Q: Which surface of the target, a TIR domain-containing protein from Enterobacteriaceae, does this minibinder cover?

The target sequence is MSKESGLMEVFISRPNWLPEELKDALGKFDDTLPDLMMYGNTIGISQPCLQTPFDDIVELMTRCECVIIFALPQIYITAGSIKENKVNNVVLPTEWNQIETAIALSLKKPTLVLLHKDVQARGLLERGAANVFIHTVDTSKNDWIDSVKPILEHLKEKAYRAKK

The starting binder is SYFAQVEALTRGFLAAKSAAEMRAYYNRIEALFLQIRAEGDPANDLLLYLMEVFLDVFGRRVRKAEQ

A: It covers a patch where an acidic helix, carrying target D31, P34 and D35, meets a mostly nonpolar stretch formed by loop residues L7 and M37 and strand residues M38 and Y39. The binder presents its first and third helices to this surface. All structures and binding outcomes here are predictions, untested by experiment.

Q: What does F3T+F58Y do?

A: It scores above the start and becomes the baseline. In helix 1, F3 rests against target L7, whereas the smaller threonine only grazes that loop and M37. In helix 3, Y58 keeps the ring contact with target P34, and its hydroxyl allows a hydrogen bond to D35. The binder also shifts, so neither replacement can take sole credit.

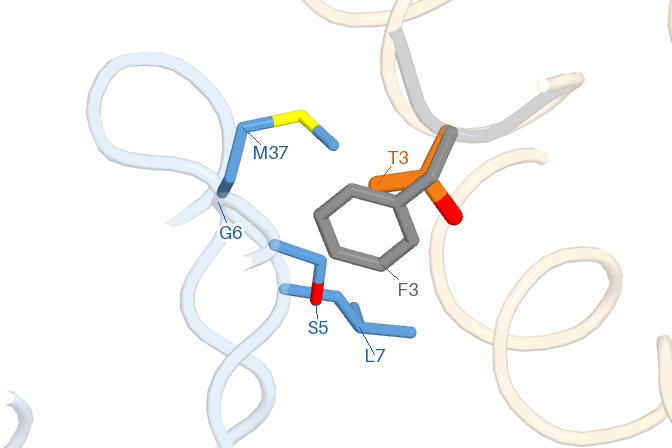
F3T is shown with the old side chain in gray, the new one in orange, and target S5, G6, L7 and M37 in blue. In every panel, a dashed line is a polar contact in that particular model; the discussion ignores those that don't recur across predictions.

Q: How does Y58M compare with that baseline?

A: It is predicted to bind far worse, and no reliable bound arrangement emerges. Methionine is hydrophobic, but it has neither the ring that tyrosine lays on target P34 nor a hydroxyl for D35, which may explain the drop.

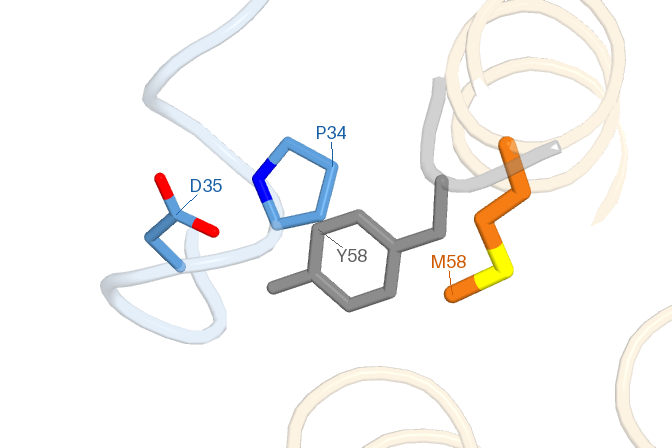
Y58M is shown beside target P34 and D35.

Q: And Y58N?

A: This variant also scores far below the baseline, with no dependable placement. Asparagine can form hydrogen bonds, but is probably too short to cover target P34 and reach D35 as tyrosine does.

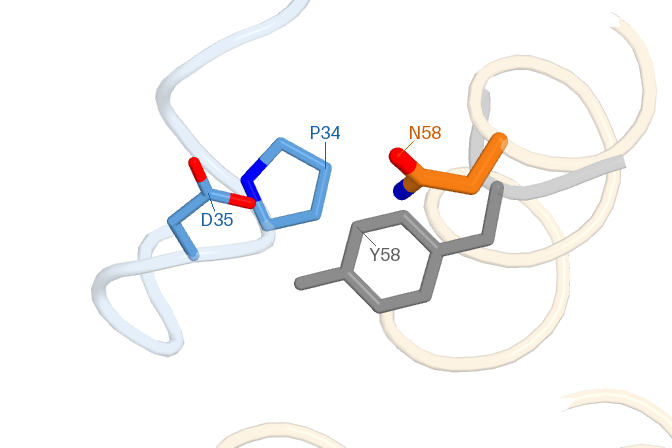
Target P34 and D35 appear with Y58N.

Q: What about F54Y, a turn earlier in helix 3?

A: The modelled interaction gets much weaker. F54 lies against target P34 and M37, while the variant cannot be placed with confidence. One possibility is that the rigid ring pushes the added hydroxyl into a spot that cannot accommodate it.

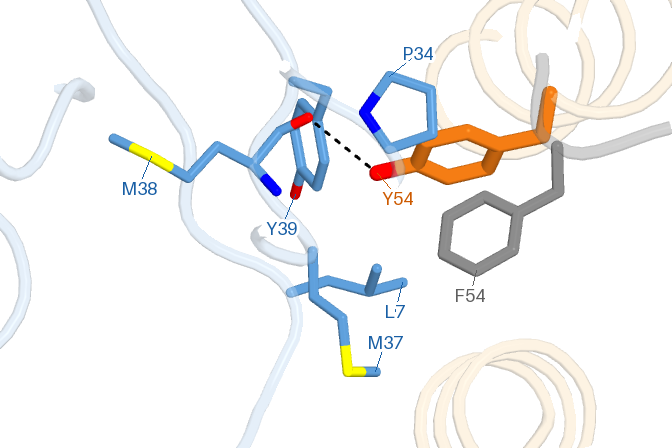
F54Y is shown among target L7, P34, M37, M38 and Y39.

Q: What happens with E7R in helix 1?

A: It is predicted to diminish binding sharply. Binder E7 leans on target M37, and the variant's position is uncertain. Arginine reverses the charge and lengthens the side chain, but that contact alone does not explain the loss.

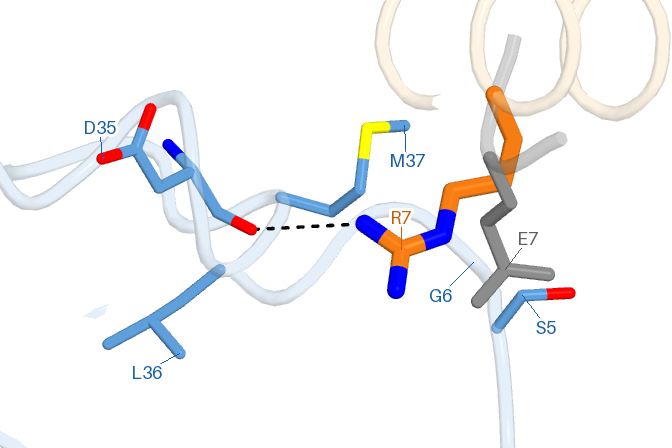
E7R appears with target S5, G6, D35, L36 and M37.

Q: How does L50G in helix 3 fare?

A: It is far inferior by the score and finds no convincing fit. L50 nestles among target L7, M37 and Y39. Glycine removes that nonpolar side chain and tends to loosen helices, and either effect could matter.

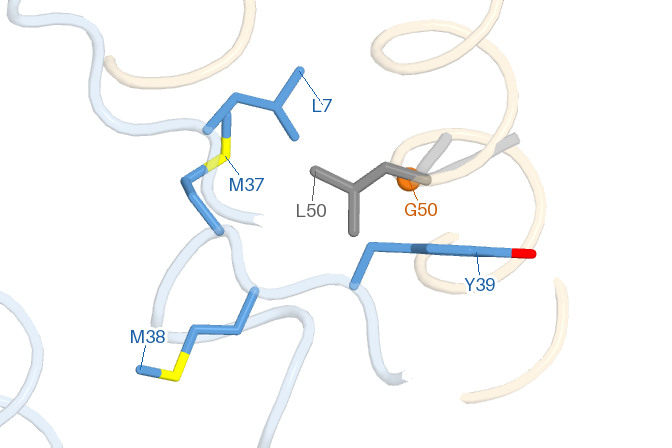
L50G is shown near target L7, M37, M38 and Y39.

Q: And L14K in helix 1?

A: It scores far below the baseline. L14 sits against target D35, so lysine might seem a natural salt bridge partner, yet no trustworthy complex results. Leucine's compact, nonpolar shape may suit this spot better than a flexible charged chain.

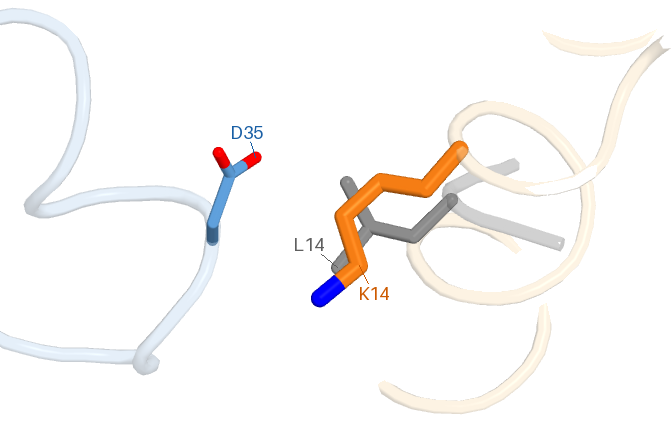
L14K is drawn next to target D35.

Q: What comes of L14A+L46F?

A: The pair is predicted to bind much worse, leaving the docking unresolved. Alanine shortens the side chain that meets target D35, while phenylalanine adds bulk where L46, in helix 3, fits against target L7, E9 and Y39. Their effects cannot be separated.

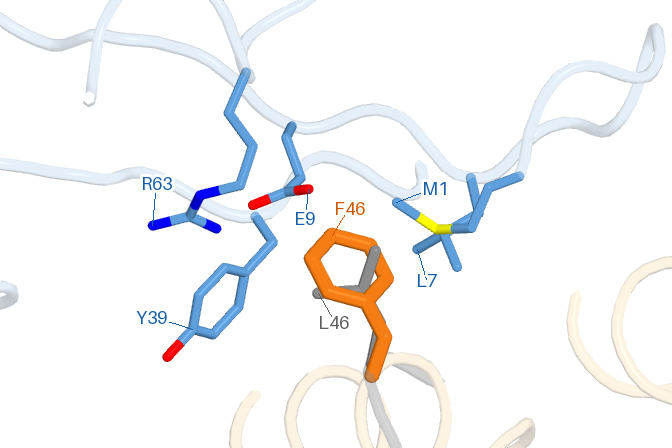
L46F is shown with target residues including L7, E9 and Y39.

Q: What about T10A+R28K?

A: The modelled interaction gets far weaker, with no reliable arrangement. T10 in helix 1 only brushes target P34 and M37, and R28 in helix 2 has no persistent contact with the target, so the contacts offer no explanation.

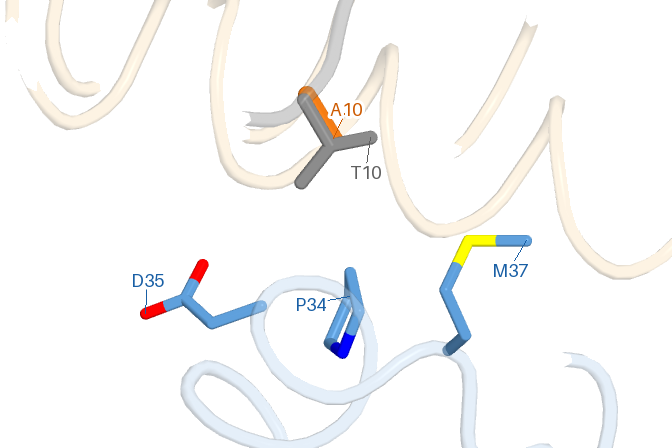
T10A appears beside target P34, D35 and M37.

Q: How does L50Y do?

A: It scores below the baseline. Tyrosine retains leucine's contacts with target L7 and Y39 but loses M37. The binder shifts: its E7 and R11 gain hydrogen bonds to the target backbone, while its V6 leaves target M37 and its L46 leaves target L7 and E9. The hydroxyl may be hard to fit into this largely nonpolar site.

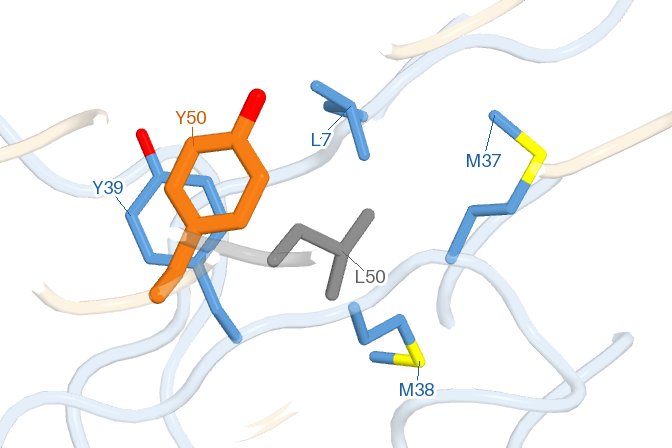
L50Y is shown among target L7, M37, M38 and Y39.

Q: And V57Y in helix 3?

A: It is predicted to diminish binding greatly, and its placement is unclear. The small valine fits against target D31 and P34, where a tyrosine ring probably crowds the target helix.

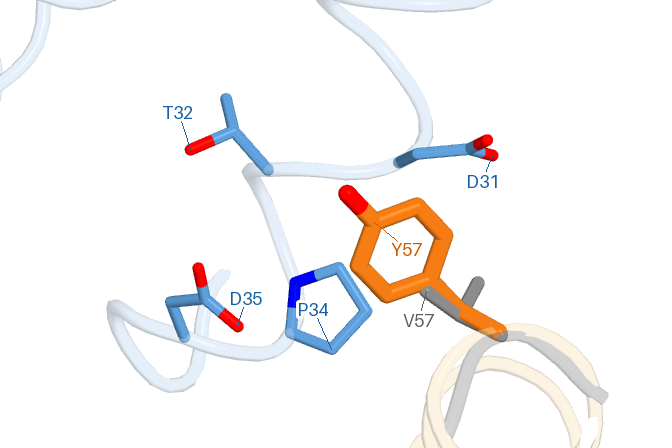
V57Y is drawn with target D31, T32, P34 and D35.

Q: What does L50F do?

A: It is predicted to boost binding greatly, and it joins F3T+F58Y in the baseline. Phenylalanine keeps target L7, M37 and Y39 and also reaches P34 and M38, although binder F54 loses touch with M37. Taken with glycine, leucine and tyrosine, this suggests the site prefers a large, entirely nonpolar side chain.

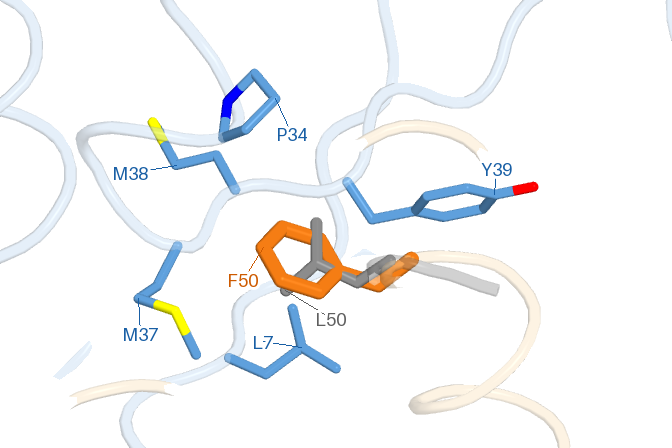
L50F is shown among target L7, P34, M37, M38 and Y39.

Q: How does F54Q fare on that baseline?

A: It is far superior by the score and is carried forward. Both side chains rest on target P34, so the contacts do not explain the gain. With F50 covering the nonpolar patch, a flexible neighbor may fit more easily than another rigid ring.

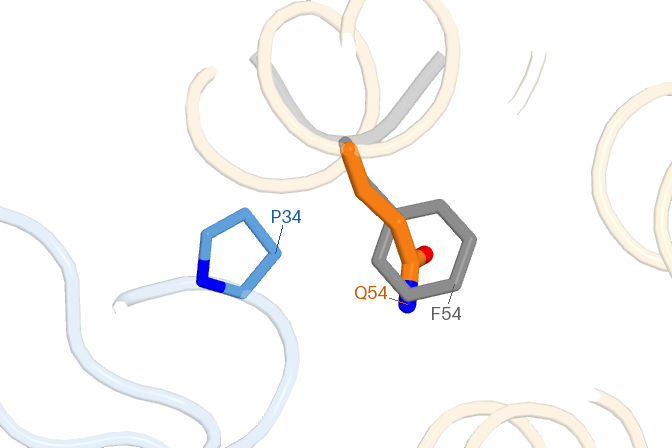
F54Q appears next to target P34.

Q: What about T3I?

A: It scores about level with the baseline, so threonine stays. T3 now touches target S5, whereas isoleucine meets G6 and L7. Exchanging one loop contact for others seems to bring no net benefit.

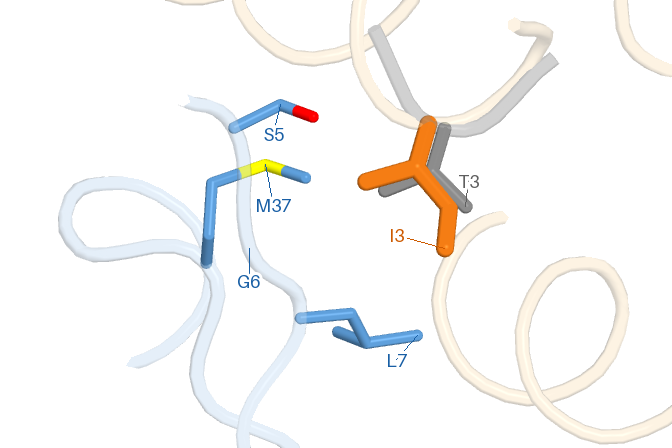
T3I is shown with target S5, G6, L7 and M37.

Q: And F50Y+Q54Y?

A: This variant is predicted to bind far worse and has no credible docking. It adds a hydroxyl where F50 spans the target patch around M37, and returns a ring to where Q54 meets target P34. The blame cannot be divided, though tyrosine at either position also lowers the score of an earlier baseline.

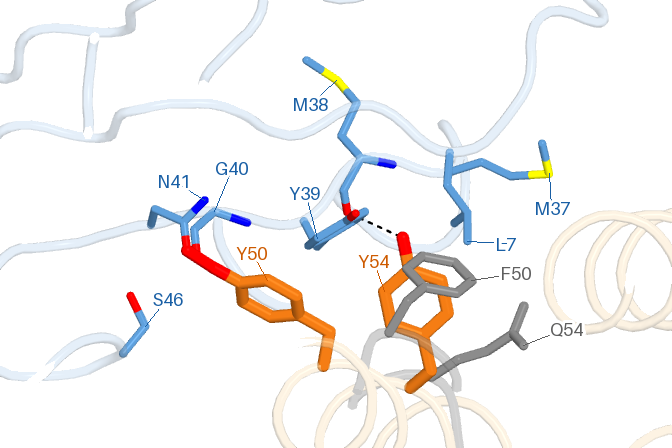
F50Y+Q54Y is drawn with target residues including L7, M37, M38 and Y39.

Q: What happens with T10I?

A: Predicted binding is about the same, and the baseline stands. Threonine skims target P34, D35 and M37, while isoleucine settles against the latter two. Binder Y58 loses its contact with target P34, perhaps offsetting that gain.

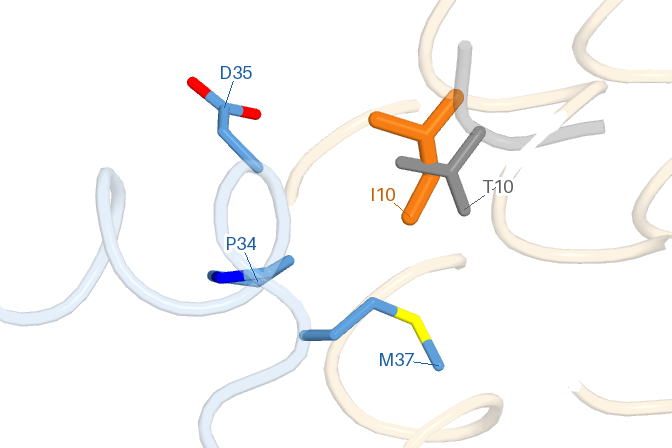
T10I appears beside target P34, D35 and M37.

Q: How does T10A+Q54M compare?

A: The modelled interaction hardly changes, so neither replacement is kept. Alanine gives up threonine's light contacts, and methionine rests on target P34 as glutamine does. Binder E7 gains a hydrogen bond to the backbone of target G6, while binder Y58 parts from P34. Glutamine's amide appears dispensable, at least in this pairing.

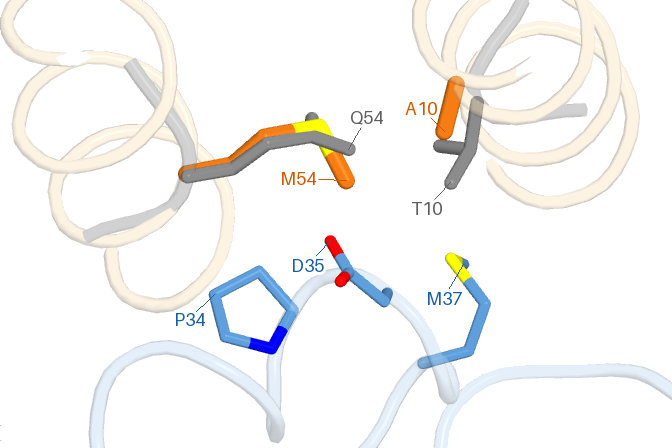
T10A+Q54M is shown with target P34, D35 and M37.

Q: And T10A alone?

A: It roughly matches the baseline's score, and T10 stays. Losing the faint contacts with target P34, D35 and M37 apparently costs little. That points toward R28K in the earlier T10A+R28K loss, although the baseline differs and R28K never appears alone.

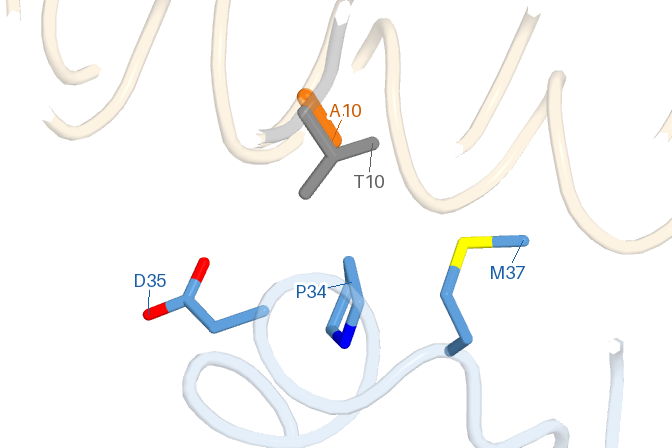
Target P34, D35 and M37 are drawn around T10A.

Q: Which design comes out best overall?

A: The one carrying F3T+L50F+F54Q+F58Y, which scores far above the start and has a confidently predicted interface.

Its sequence is SYTAQVEALTRGFLAAKSAAEMRAYYNRIEALFLQIRAEGDPANDLLLYFMEVQLDVYGRRVRKAEQ

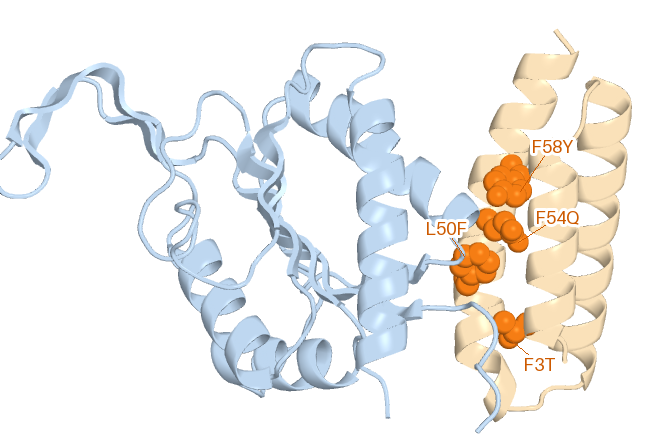
The whole final complex shows the target in pale blue and the binder in pale orange, with orange spheres for side chains that differ from the start.

Q: What does this target want from a binder?

A: The predictions favor an interface carried mainly by helix 3. They prefer phenylalanine at binder position 50, spanning target L7, P34, M37, M38 and Y39, with a flexible glutamine, or perhaps methionine, beside it at 54. A compact valine suits 57, and tyrosine at 58 offers both a ring for target P34 and a hydroxyl for D35. Binder R60 and R61 form salt bridges with target D31 and D35 respectively, and binder L46 and Y49 cover target Y39, though no variant isolates their contributions.

In helix 1, the predictions favor keeping glutamate at 7 and leucine at 14, while 3 and 10 tolerate some variety. They argue against positive charge at 7 or 14, glycine at 50, tyrosine at 50, 54 or 57, and methionine or asparagine at 58.